# Nanobody mutants against an acyl dehydratase

The target was an acyl dehydratase from Pseudomonadota.

Target sequence: MATLEEIYHTCLYWDELEVGTEFSTAGRTITEADVVGFAGLTADFNRAHVDEEFAQQGPFGKRIAHGLLVASISVGLATRSMVHQLIETTQIAVMENTIKFVKPTLIGDTIHVDISVIEKRETSNPKRGVTIFRRLTKNQKGETLIDSRVVYLMKTRSITECLS

Starting nanobody (both chains numbered sequentially): QVQLQESGGGLVQPGGSLTLSCAASGYTSDIGVMGWFRQAPGKENEGVAAIYRYVSRKTYADSVKGRFTISRDNAKDTVYLRMNSLKPEDTAIYYCASISQEQVRPRLFEYWGQGTQVTVSS

In silico complex, binder last:
Amino acid sequence: MATLEEIYHTCLYWDELEVGTEFSTAGRTITEADVVGFAGLTADFNRAHVDEEFAQQGPFGKRIAHGLLVASISVGLATRSMVHQLIETTQIAVMENTIKFVKPTLIGDTIHVDISVIEKRETSNPKRGVTIFRRLTKNQKGETLIDSRVVYLMKTRSITECLS
Amino acid sequence: QVQLQESGGGLVQPGGSLTLSCAASGYTSDIGVMGWFRQAPGKENEGVAAIYRYVSRKTYADSVKGRFTISRDNAKDTVYLRMNSLKPEDTAIYYCASISQEQVRPRLFEYWGQGTQVTVSS
Repeated sequence: MATLEEIYHTCLYWDELEVGTEFSTAGRTITEADVVGFAGLTADFNRAHVDEEFAQQGPFGKRIAHGLLVASISVGLATRSMVHQLIETTQIAVMENTIKFVKPTLIGDTIHVDISVIEKRETSNPKRGVTIFRRLTKNQKGETLIDSRVVYLMKTRSITECLS
Repeated sequence: QVQLQESGGGLVQPGGSLTLSCAASGYTSDIGVMGWFRQAPGKENEGVAAIYRYVSRKTYADSVKGRFTISRDNAKDTVYLRMNSLKPEDTAIYYCASISQEQVRPRLFEYWGQGTQVTVSS
């Protein structure tokens, strides 16, 4: 008798990712509570984020979300994607995250993240490989808000242990 | 919600071949993994094969390796099970099932088709 474990495996190794693979996250609305909470958590009380009267006179006409708040939520969305869930136990480290802030995020925007595998590299250790993802955070109009490049160190298939 | 519909079952002689189809409809963008299961009379449901979205992984039960091939046509939201060298022991109702791409860790096949009968006899 075949079990669920025989045909369904929850671990994905470096070898099984392919350059050009594309996937997307669920949507997430950025709320005033998010912005106020992040300001309190981080002490980033820049007036562009917390003072509507000040922001109305600014280039965007209203308060904008902290760039790093939106980047942090984007990471959270990525971790809930199927691919990232399957690599949770085979990733070793996130080595780099290069973040470009392309457009401001407004309170009320609904964001999602389009993710692609843009590069894979072998390492001198055959038990480890590097995967590079591009993450594009987009609003409800399809506009790119954040463009980031994330470098993962991952286990290869030569490491046979996998949490089941 | 996701709806799954199997087709392609039937009667075949030992050593013969059949191809099963599983057509998905509804919120198909949510599908992360598609699997085939079978239930023979008087036996428990068992996994046969699975195919993963976004990666090239395909898995098979030991009892069908080398004889069965799972494949996917993304344009049609359809998964196939090509069954070769069929044996009487392959006689069962075959079910298609899917896992949401956001639920991969719980190992729950959430959506199921109605099943299609495969009978292998001389």

All structures were modelled, and every statement about binding is a prediction from those models, not a measurement.

## 1. Positions 55 and 103

With isoleucine in place of the nanobody's Val55 (CDR2) and tyrosine in place of Gln103 (CDR3), predicted affinity rose. Ile55 lay against target Leu12 as valine had, and Tyr103, like glutamine, only grazed target Gln85. Nearby, the binder's Val104 gained a backbone hydrogen bond to Gln85. The larger isoleucine may have suited the leucine better, but neither mutation was tested alone. Both were carried into the running best.

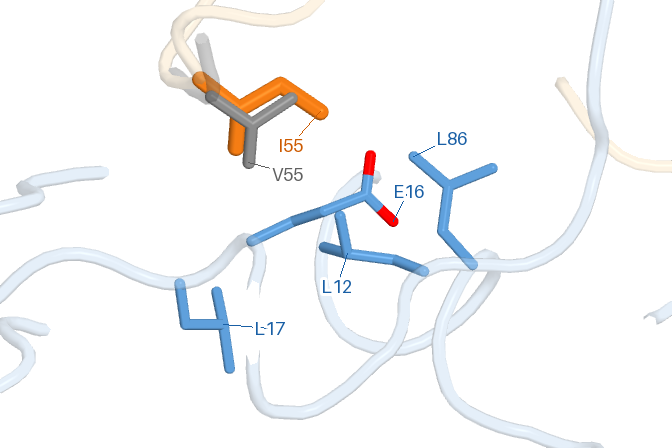
Isoleucine in place of Val55 near target Leu12 and Glu16, with the old side chain gray, the new one orange and target residues blue. Here and below, any dashes link polar atoms that lie close in one sampled model; some don't hold up in repeat predictions, and the text doesn't count them.

## 2. Positions 58 and 105

Threonine in place of both Lys58 (CDR2) and Arg105 (CDR3) made predicted affinity fall sharply. Position 58 had no stable contact either way. Arg105 had formed a salt bridge with target Glu88 and a hydrogen bond to the Thr10 backbone, whereas the short, neutral threonine bonded only to Gln85. Losing the arginine's reach and charge was the likelier cause.

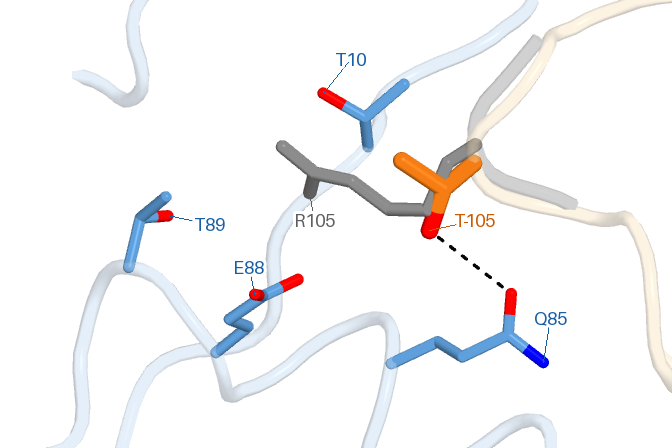
Threonine in place of Arg105, with target Thr10, Gln85 and Glu88.

## 3. Position 103

Predicted affinity fell steeply with isoleucine in place of Tyr103. Tyrosine had brushed target Gln85, and isoleucine brushed both Gln85 and Tyr8, while framework Phe37 lost touch with target Leu4. These small differences did not explain so large a drop.

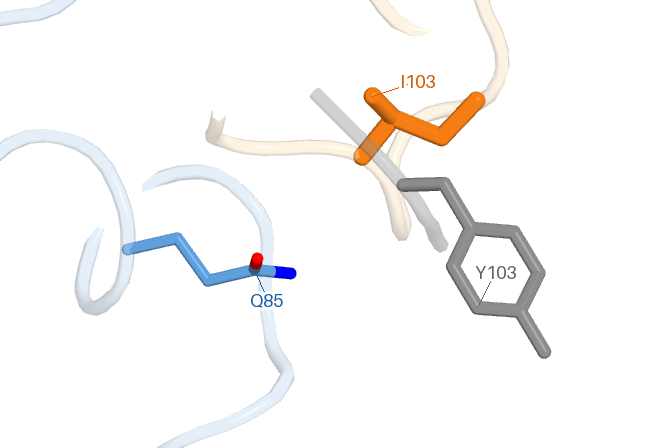
Isoleucine in place of Tyr103, beside target Gln85.

## 4. Positions 102 and 109

This CDR3 mutant had asparagine in place of Glu102 and tyrosine in place of Phe109, and its predicted affinity fell far below the running best. No reliable complex was modelled. Glu102 had bonded to target Gln85 through its backbone, and Phe109 had rested against target Leu4 and Tyr8. An added hydroxyl might have suited that nonpolar contact poorly, but either mutation could have been responsible.

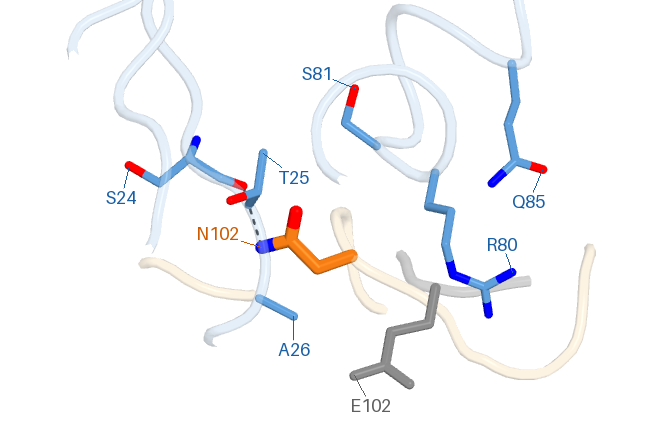
Asparagine in place of Glu102, with target Ser24, Arg80 and Gln85.

## 5. Positions 52, 57 and 105

A large fall in predicted affinity followed phenylalanine in place of both Tyr52 and Arg57 (CDR2), with threonine in place of Arg105. The binding position became uncertain. Tyr52 had hydrogen-bonded to the target's His9 backbone, and Arg57 to the His9 and Cys11 backbone while pairing with Glu16. Phenylalanine side chains can do neither, and Arg105's salt bridge to target Glu88 was also removed, so the combined polar losses were a plausible cause.

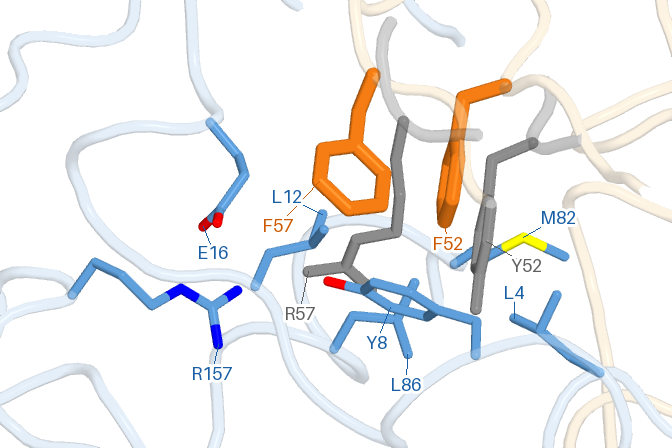
Phenylalanine in place of Arg57 and Tyr52, with target Tyr8, Leu12, Glu16 and Met82.

## 6. Positions 52, 101 and 107

With phenylalanine in place of Tyr52, and in CDR3 aspartate in place of Gln101 and glycine in place of Arg107, predicted affinity fell heavily. The model gave no dependable placement. Besides Tyr52's hydrogen bond, the mutations put at risk Gln101's contact with target Met82 and Arg107's contacts with target Glu5, Tyr8, Thr10 and Ser164. A charge beside methionine may have been unfavorable, though the three effects could not be separated.

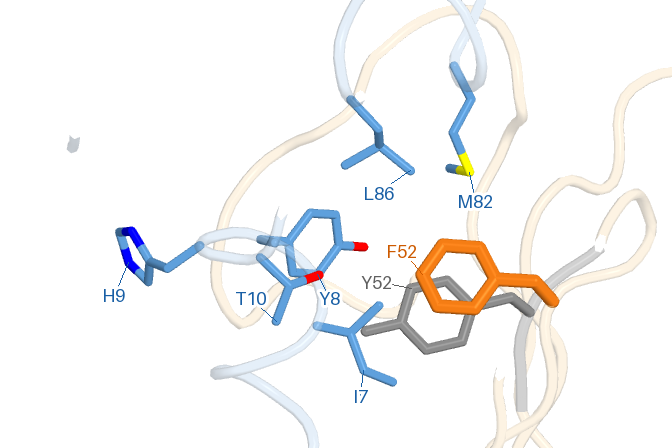
Phenylalanine in place of Tyr52, with target Tyr8, His9 and Met82.

## 7. Positions 56, 103 and 107

Predicted affinity fell with proline in place of Ser56 (CDR2), leucine in place of Tyr103 and methionine in place of Arg107. Proline gave up serine's hydrogen bond to target Glu18, Leu103 remained peripheral, and Met107 touched only target Tyr8. The binder's Tyr52, Arg57 and Thr59 each lost a hydrogen bond to the target backbone, suggesting that CDR2 had loosened despite some new CDR3 contacts.

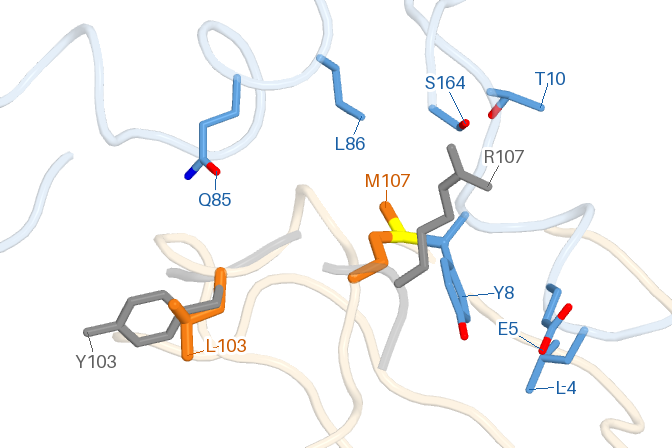
Methionine in place of Arg107 and leucine in place of Tyr103, with target Glu5, Tyr8 and Gln85.

## 8. Positions 34, 100 and 106

Valine in place of Met34 (CDR1), with proline in place of Ser100 and arginine in place of Pro106 (CDR3), made predicted affinity rise. None of the old residues had held a stable contact, and of the new ones only Arg106 skimmed the target, at Tyr8. Elsewhere, the binder's Glu46 gained contact with target Thr3, and its Arg53 with target Met82. The effect was probably indirect, perhaps because moving a proline reshaped CDR3. All three mutations joined the running best.

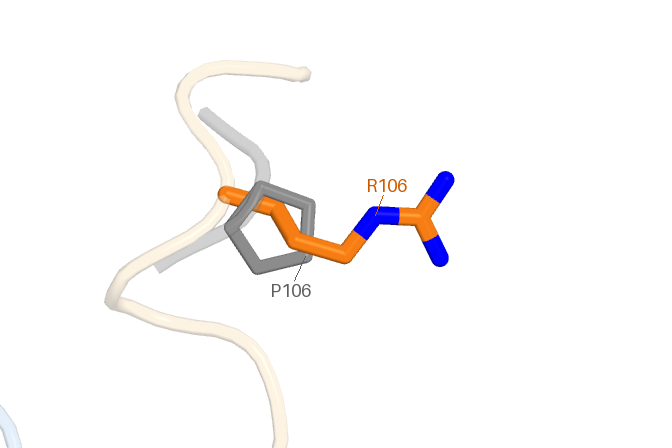
Arginine in place of Pro106, with no target residue close enough to be drawn.

## 9. Position 59

With tyrosine in place of Thr59 (CDR2), predicted affinity fell a long way. Threonine had nestled against target Ile7 and hydrogen-bonded to its backbone. Tyrosine bonded to target Thr10 instead and the nanobody shifted, its Val33 leaving target Tyr8 and its Phe37 leaving Ile7. The ring seemed too bulky for the original arrangement.

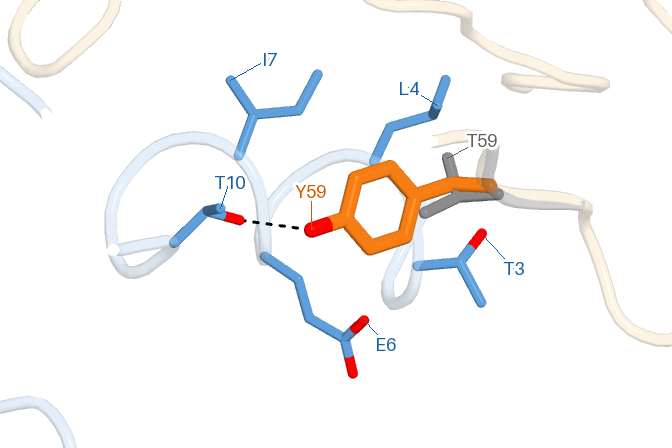
Tyrosine in place of Thr59 near target Ile7 and Thr10, with the old binder laid onto the new pose.

## 10. Position 54

Valine in place of Tyr54 (CDR2) lowered predicted affinity. Tyrosine had spanned target Phe23, Met82 and Val83, but valine reached only Phe23, and the neighboring binder Arg53 also lost Met82. This hydrophobic patch appeared to need a broad side chain to cover it.

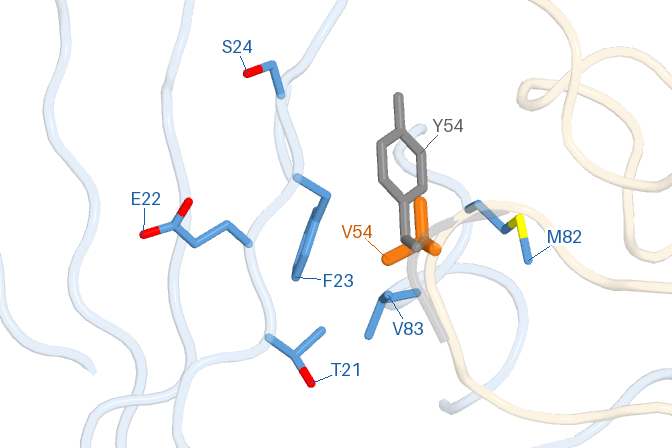
Valine in place of Tyr54, with target Phe23, Met82 and Val83.

## 11. Positions 52, 59 and 109

Predicted affinity held about level with phenylalanine in place of Tyr52, proline in place of Thr59 and leucine in place of Phe109. Positions 52 and 59 lost their hydrogen bonds to the target backbone. However, Phe52 met target Ile7, Thr10, Met82 and Leu86, Pro59 met Thr3 and Glu6, and Leu109 retained Leu4. The new packing may have offset the lost bonds. The running best was kept.

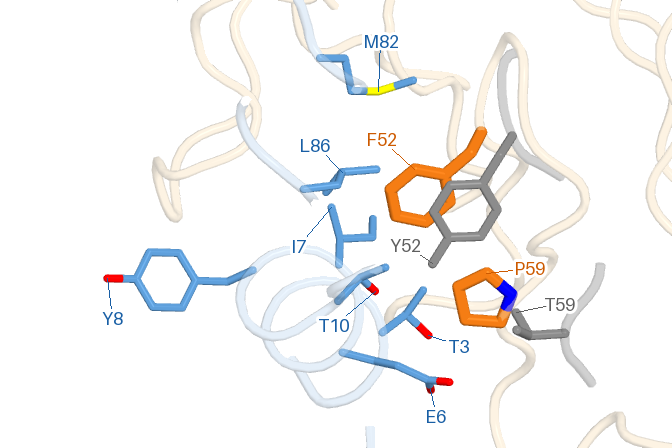
Phenylalanine in place of Tyr52 and proline in place of Thr59, with target Thr3, Glu6, Ile7 and Met82.

## 12. Positions 54 and 57

Isoleucine in place of Tyr54 and asparagine in place of Arg57 brought a steep fall in predicted affinity. Ile54 reached target Phe23 and Met82 but missed Val83. Asn57 still touched target Glu16, but without arginine's salt bridge or its bonds to the His9 and Cys11 backbone. Since valine at 54 had cost less, the missing arginine probably contributed much of the drop.

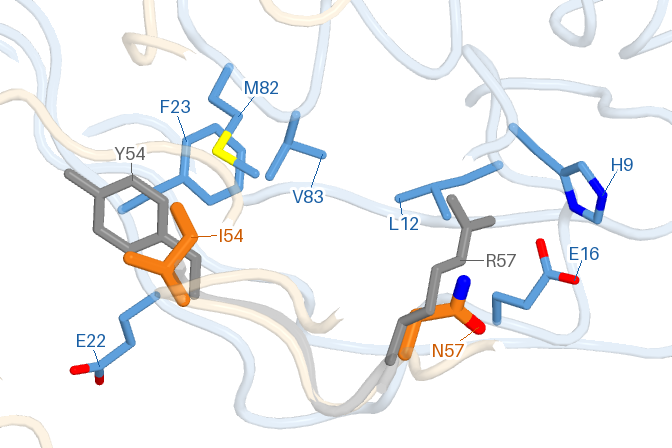
Isoleucine in place of Tyr54 and asparagine in place of Arg57, with target His9, Glu16, Phe23 and Val83.

## 13. Positions 33, 55 and 101

For the mutant with isoleucine in place of Val33 (CDR1), arginine in place of Ile55 and glutamate in place of Gln101, predicted affinity fell sharply. No trustworthy binding mode emerged. The original residues had contacted target Tyr8, Leu12 and Met82, respectively. Placing charges against leucine and methionine may have been costly, although added bulk at position 33 could also have mattered.

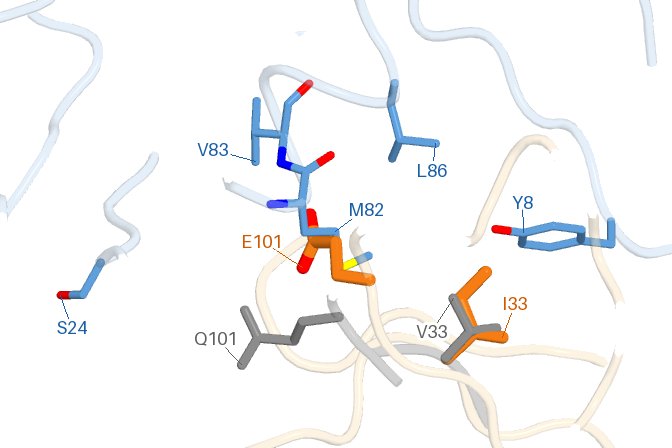
Glutamate in place of Gln101 and isoleucine in place of Val33 near target Tyr8 and Met82, with the mutant laid onto the earlier design's pose.

## 14. Position 103

Valine in place of Tyr103 left predicted affinity essentially unchanged. Both residues made only glancing contact with target Gln85. The contacts did not explain why valine was tolerated when the similar isoleucine, on an earlier running best, was not. Tyr103 stayed.

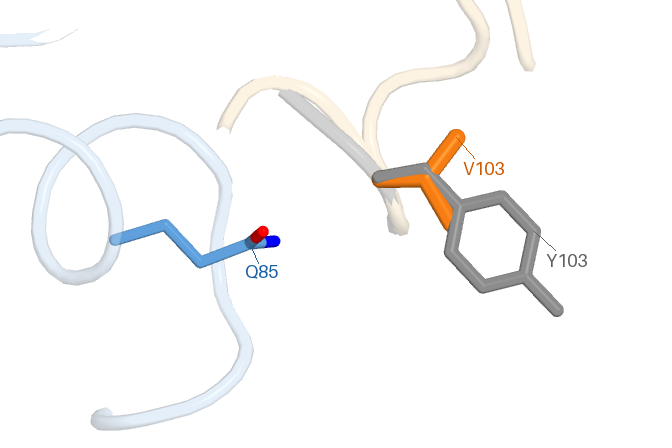
Valine in place of Tyr103, beside target Gln85.

## 15. Position 107

With glycine in place of Arg107, predicted affinity rose. Arginine had leaned on target Tyr8, Thr10 and Ser164, whereas glycine formed a backbone hydrogen bond to Tyr8. The binder's Val33 and Tyr52 lost their packing with Tyr8, but framework Phe37 and Glu44 gained target Met1 and Ala2, respectively. Removing the side chain may have let the loop settle around Tyr8. The result suggested that glycine alone had not caused the fall in mutant 6, and the mutation was kept.

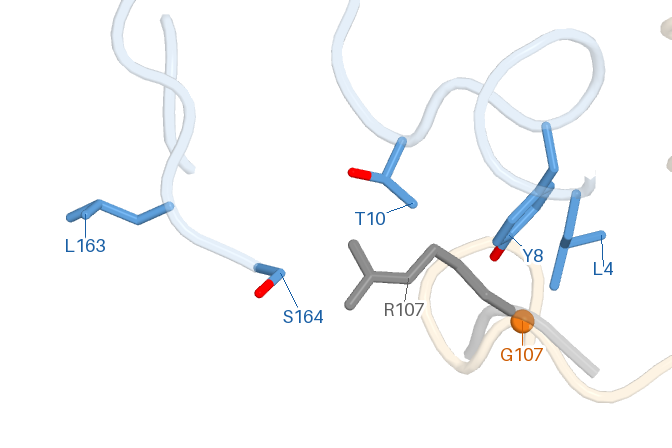
Glycine in place of Arg107, with target Tyr8, Thr10 and Ser164.

## What the predictions favor

Mutant 15 was the overall best, with a confidently modelled interface and predicted affinity far above the start. It carried Val34, Ile55, Pro100, Tyr103, Arg106 and Gly107.

Final sequence: QVQLQESGGGLVQPGGSLTLSCAASGYTSDIGVVGWFRQAPGKENEGVAAIYRYISRKTYADSVKGRFTISRDNAKDTVYLRMNSLKPEDTAIYYCASIPQEYVRRGLFEYWGQGTQVTVSS

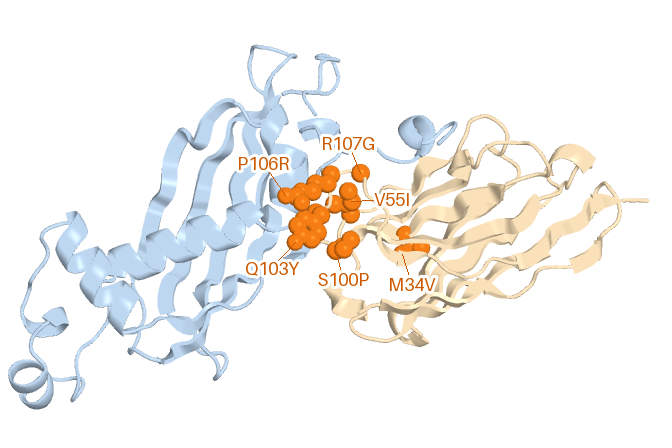
The whole final complex, with the target pale blue, the binder pale orange and side chains that differ from the start as orange spheres.

The predictions favored a binder that gripped the target's N-terminal helix and the loop after it. Binder Phe37, Ala50 and Phe109 supplied nonpolar surface for target Leu4 and Ile7, while the backbone of binder residues 104 to 107 hydrogen-bonded to target Tyr8, with glycine preferred over arginine at 107. Position 54 did best with a broad aromatic ring across target Phe23, Met82 and Val83, and an aliphatic residue at 55 covered target Leu12. Arginines at 57 and 105 appeared valuable, each linking the target backbone to an acidic residue, Glu16 and Glu88 respectively.

The clearest things to avoid were a bulky ring at binder position 59, a small side chain at 54 and isoleucine at 103. On the weaker evidence of combined mutations, the predictions also disfavored replacing Arg57 or Arg105, putting proline at 56, and placing charges at 55 or 101, opposite target Leu12 and Met82.